The target was U6 snRNA-associated Sm-like protein LSm6.

Target sequence: MPSPSPSPAPDSGAEAAPAKGSPSDFLKHVIGKRVVVRLTSGIDYKGVLTCLDGYMNIALEDCAEWVGGQRRGVYGDAFVRGNNVLYITAA

Starting binder: SEEEKKALRKEARELFENANSELDEAGAGIPMGDGSRVFFLKEENSEEVKEIFKYYMKRMPKVMKLLLQ

Every structure and binding outcome here comes from prediction, not measurement.

Round 1 combined F53W, M60F and L68K in the binder's second helix, and predicted affinity fell sharply. Phe53 and Met60 had rested against target Phe79, and Leu68 against target Lys28 and Ile31. The variant could not be placed reliably, so crowding by the larger rings and loss of a hydrophobic contact were only possible explanations.

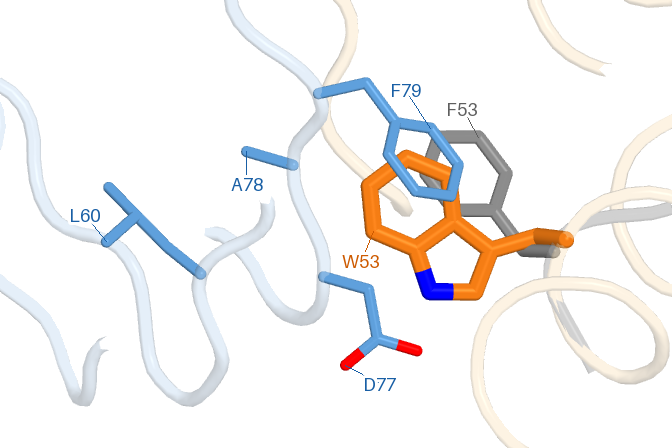
F53W overlaid on the earlier pose near target Asp77, Ala78 and Phe79, with the old side chain gray, the new one orange and target residues blue. In every panel, a dashed line is a polar contact in that particular model; the discussion ignores those that don't recur across predictions.

Round 2 tried R13E and F16L in the first helix with R37V in the strand, and was predicted to bind far worse. Arg13 had leaned on target Tyr55, while Phe16 filled a site lined by target Cys51, Leu52, Asp53, Asn57, Ile58, Ala59 and Phe79. No dependable pose emerged. Losing that ring was a plausible cause, though it was not isolated.

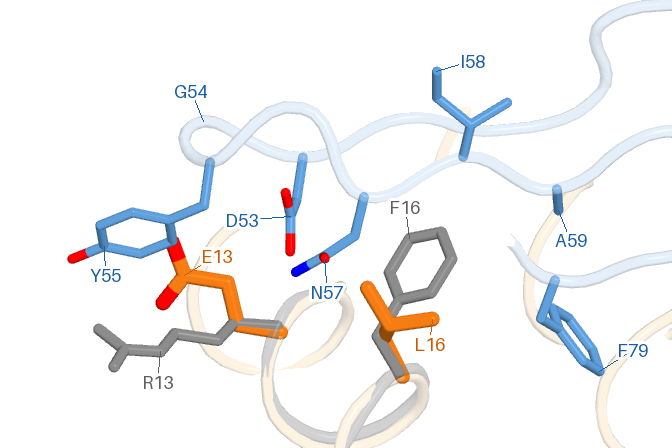
F16L and R13E overlaid on the earlier pose near target Asp53, Tyr55 and Asn57.

In round 3, D34N and F40L were predicted to improve binding greatly. In the binder's loop, Asp34 had only grazed target Asn84, whereas the neutral Asn34 hydrogen-bonded to it. On the strand, Leu40 kept the contacts with target Tyr45 and Tyr75 but gave up Cys63 and Ala78, and its neighbor Leu41 gained packing against target Gly76. Either the new bond or a better-seated strand could have been responsible. Both mutations were carried forward in the new incumbent.

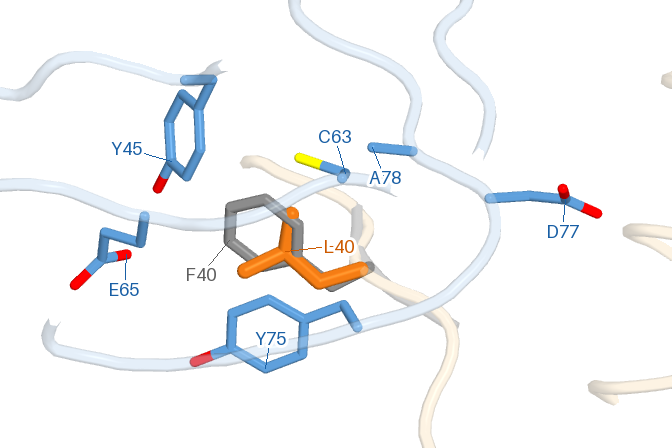
F40L beside target Tyr45, Cys63, Tyr75 and Ala78.

Round 4 introduced A12L, R13S and L41P, and predicted binding was much reduced. The backbone of Leu41 had hydrogen-bonded to target Gly76 and Asp77. Proline, which lacks an amide hydrogen, lost that pairing, probably the main damage. In the first helix, Leu12 reached target Cys51 and Asp53, while Ser13 retained little of the arginine's contact with target Tyr55.

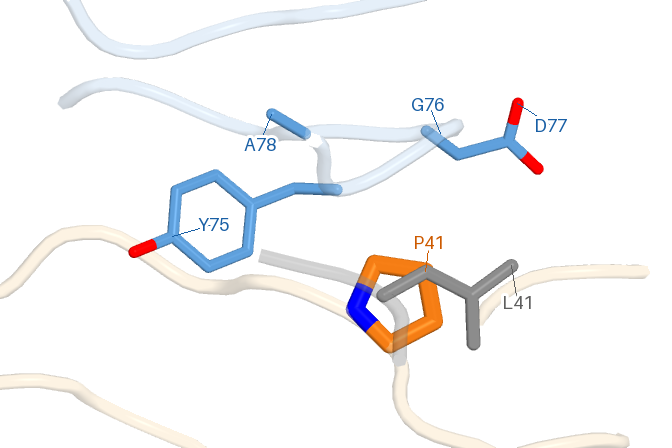
L41P beside target Gly76 and Asp77.

With F16V, M32N and M60L in round 5, predicted affinity fell steeply, and no trustworthy pose was found. Met32 in the loop had hardly engaged the target, whereas Phe16 and Met60 both contacted target Cys51 and Phe79. Valine may have been too small to stand in for the ring, although the other mutations could have contributed.

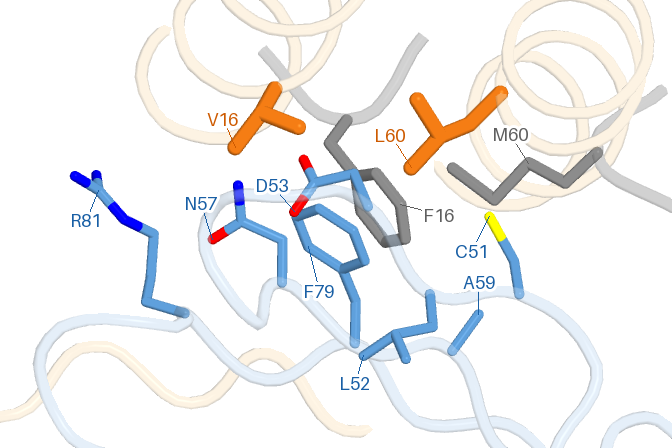
F16V and M60L near target Cys51, Ala59 and Phe79.

Round 6 made the single strand mutation F39Y, and predicted affinity rose. Tyr39 preserved the backbone hydrogen bond and packing with target Phe79 and also reached target Arg81, whose polar side chain may suit a hydroxyl-bearing ring. Binder Ser36 gained a hydrogen bond to target Asn83 as well. This variant became the incumbent.

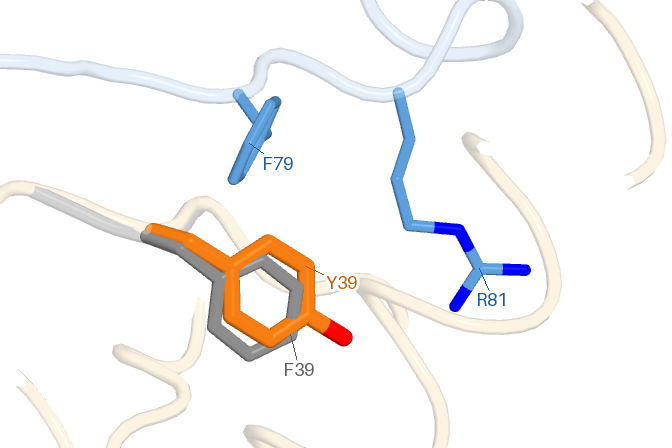
F39Y beside target Phe79 and Arg81.

A12G, in round 7, was predicted to impair binding. Ala12 had only brushed target Asp53, and glycine made no steady contact. So small a loss explained little, and glycine's flexibility may instead have loosened the first helix.

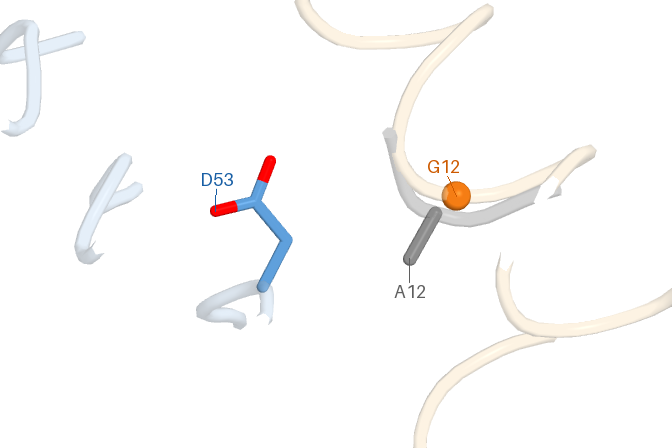
A12G near target Asp53.

Round 8 tested F16N alone, and the variant was predicted to bind far worse. It had no reliable placement on the target. This isolated the importance of Phe16, suggesting that a small polar amide could not replace a ring packed among target Cys51, Ile58, Ala59 and their neighbors.

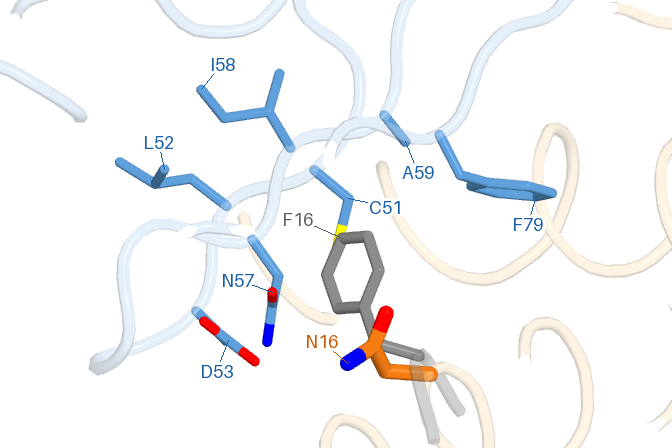
F16N overlaid on the earlier pose among target Cys51, Asn57, Ile58 and Ala59.

In round 9, M57H in the second helix reduced predicted binding. Met57 had lain against target Thr50, Asp77 and Phe79. Histidine kept the latter two, exchanged Thr50 for Ala59 and hydrogen-bonded to the backbone of target Ala78. The extra bond did not pay off, perhaps because a flexible, nonpolar chain fitted this surface better than a rigid, polar ring.

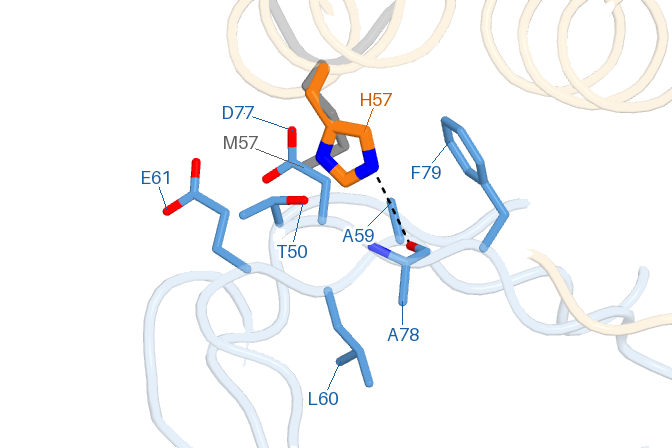
M57H among target Thr50, Ala59, Asp77, Ala78 and Phe79.

Round 10 brought together A12T, L40F and L68M, and predicted affinity dropped a long way. Thr12 settled against target Asp53, Met68 kept the leucine's partners, and Phe40 regained target Cys63 and Ala78. Lost contacts therefore did not explain the result. Together with round 3, it hinted that leucine suited position 40 better, though neither round tested that alone.

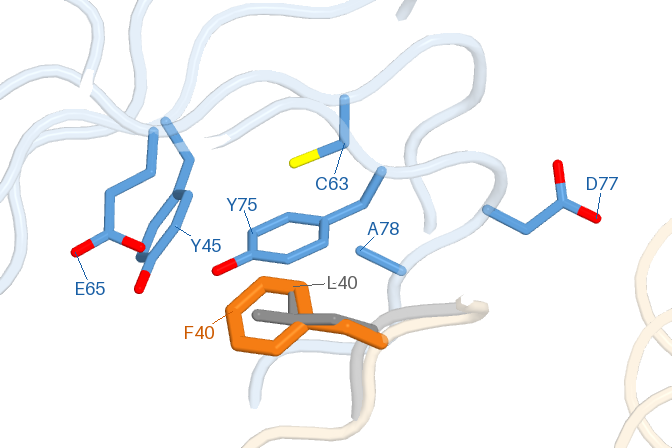
L40F beside target Tyr45, Cys63, Tyr75 and Ala78.

F16M and L40V, in round 11, were predicted to impair binding severely. The pose was too uncertain for contacts to be read. Methionine is hydrophobic but lacks the flat face of Phe16, and valine may have fallen short of target Tyr45 and Tyr75, which Leu40 had reached.

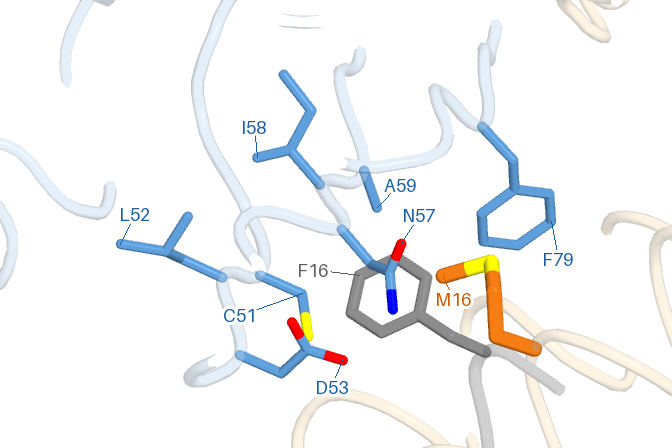
F16M among target Cys51, Asp53, Asn57 and Ala59.

Round 12 paired N34Q with M60Q, and predicted binding was greatly reduced. Longer by one methylene, Gln34 lost the hydrogen bond to target Asn84, and binder Ser36 lost its bond to target Asn83. Gln60 still touched target Cys51 and Phe79 but set a polar amide against nonpolar side chains. Either change could have been costly.

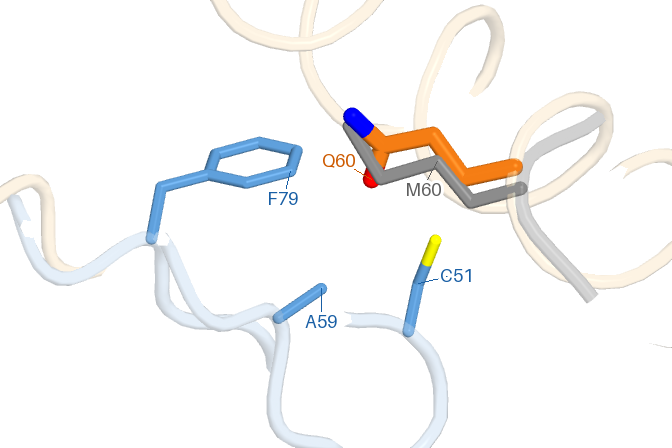
M60Q beside target Cys51, Ala59 and Phe79.

Round 13 combined R13S, N20F and P61K, and the variant was predicted to bind better. In the first helix, Ser13 hydrogen-bonded to target Asp53 while keeping contact with Tyr55. Asn20 had merely skimmed the surface, but Phe20 spread over target Asn57, Phe79, Val80 and Arg81. In the second helix, Lys61 lay against target Thr50 and formed a salt bridge with target Glu61, and removing proline may also have steadied that helix.

Elsewhere, binder Met32 gained target Leu39 and Asn84, and binder Tyr56 gained target Phe79. Binder Phe16 let go of target Leu52 and Phe79, and Ser36 lost its bond to target Asn83. No single mutation could be credited, and all three entered the incumbent.

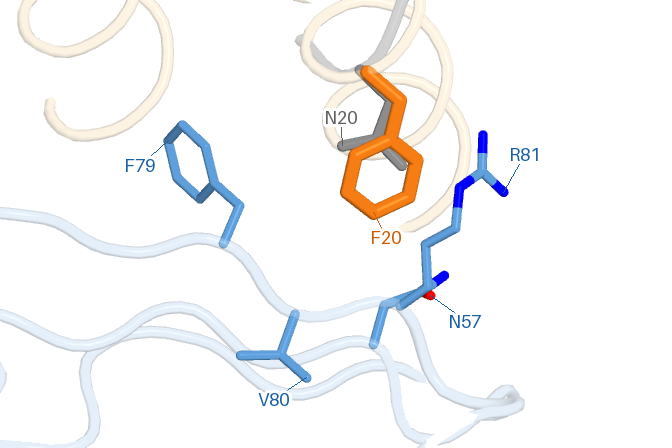
N20F beside target Asn57, Phe79, Val80 and Arg81.

After A12L, S36P and M64Q in round 14, predicted affinity fell. Pro36 could not make the serine's hydrogen bond to target Asn84, and nearby Met32 lost its packing, which suggested a disturbed binder loop. Leu12 met target Asp53 as Ser13 stopped packing there. Gln64 kept target Ile31 and Cys51 and added a bond to the backbone of target Leu52, while binder Arg37 paired with the backbone of target Arg81, but these gains did not compensate.

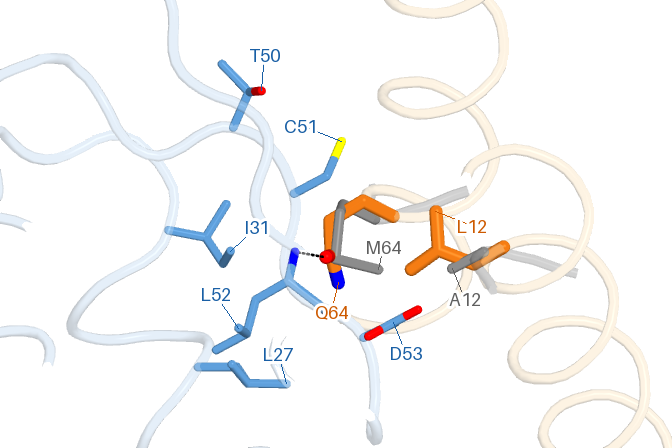
M64Q and A12L near target Ile31, Cys51, Leu52 and Asp53.

Round 15 tried F16Y, and predicted binding was essentially unchanged. Tyrosine kept the ring's packing and added hydrogen bonds to the backbone of target Cys51, Asn57 and Ala59. The cost of burying a hydroxyl may have offset them, as may the lost packing of binder Ser13 on target Asp53 and binder Phe20 on target Phe79. The incumbent retained Phe16.

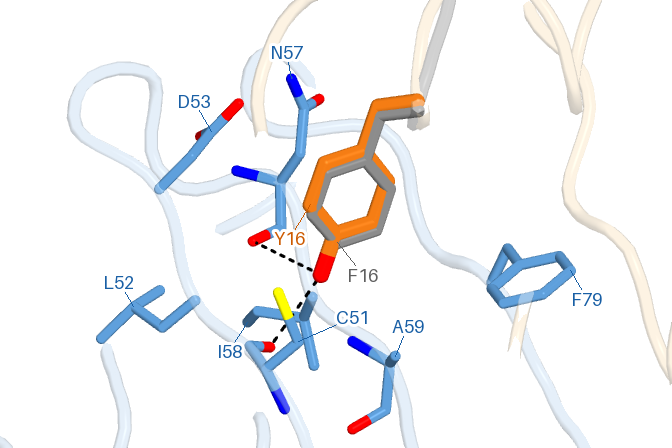
F16Y among target Cys51, Asn57 and Ala59.

In round 16, the strand mutations Y39S and L40I were predicted to impair binding heavily. Ser39 held the backbone bond to target Phe79 but lost the packing against it. Ile40 still reached target Tyr45 and Tyr75, while binder Leu41 stopped packing on target Gly76. The missing ring was a likely cause, though isoleucine's branching near the backbone may also have mattered.

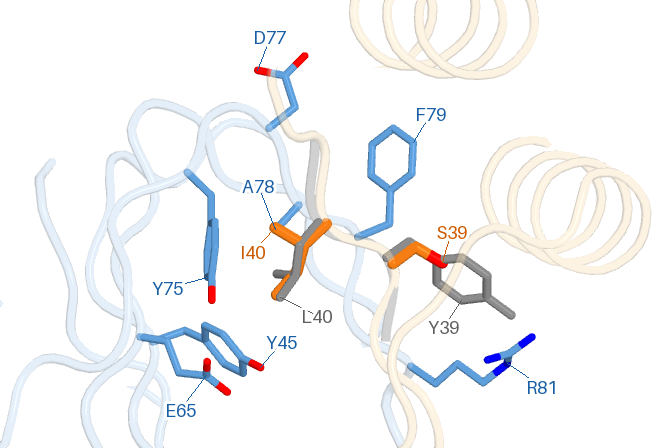
L40I and Y39S near target Tyr45, Tyr75, Phe79 and Arg81.

The best design was the incumbent from round 13. It carried R13S, N20F, D34N, F39Y, F40L and P61K, and was predicted to bind far better than the start.

Final binder: SEEEKKALRKEASELFENAFSELDEAGAGIPMGNGSRVYLLKEENSEEVKEIFKYYMKRMKKVMKLLLQ

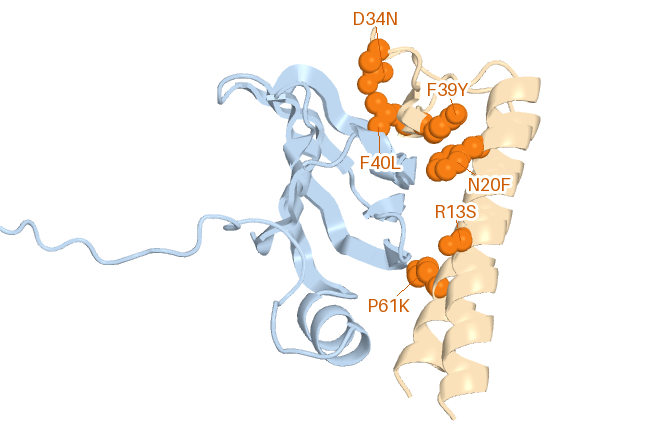
The final complex, with the target pale blue, the binder pale orange and side chains that differ from the start as orange spheres.

Overall, the predictions favored a binder strand paired through positions 39 and 41 with the backbone of target Gly76, Asp77 and Phe79. Tyrosine was preferred at 39 and, less certainly, leucine at 40. Position 16 needed an aromatic ring, either phenylalanine or tyrosine, for the site between target Cys51 and Ala59. The best design also surrounded target Phe79 with hydrophobic side chains, including Phe20, Phe53, Met57 and Met60. Its polar contacts, supported only by combined mutations, ran from Ser13 to target Asp53, from Asn34 and Ser36 to target Asn84, and from Lys61 to target Glu61.

The predictions disfavored asparagine at 16, glycine at 12 and histidine at 57 as single mutations. Aliphatic residues at 16, proline at 36 or 41, serine at 39 and glutamine at 60 or 64 appeared only in losing combinations. An added hydrogen bond at an already packed hydrophobic position brought no predicted gain.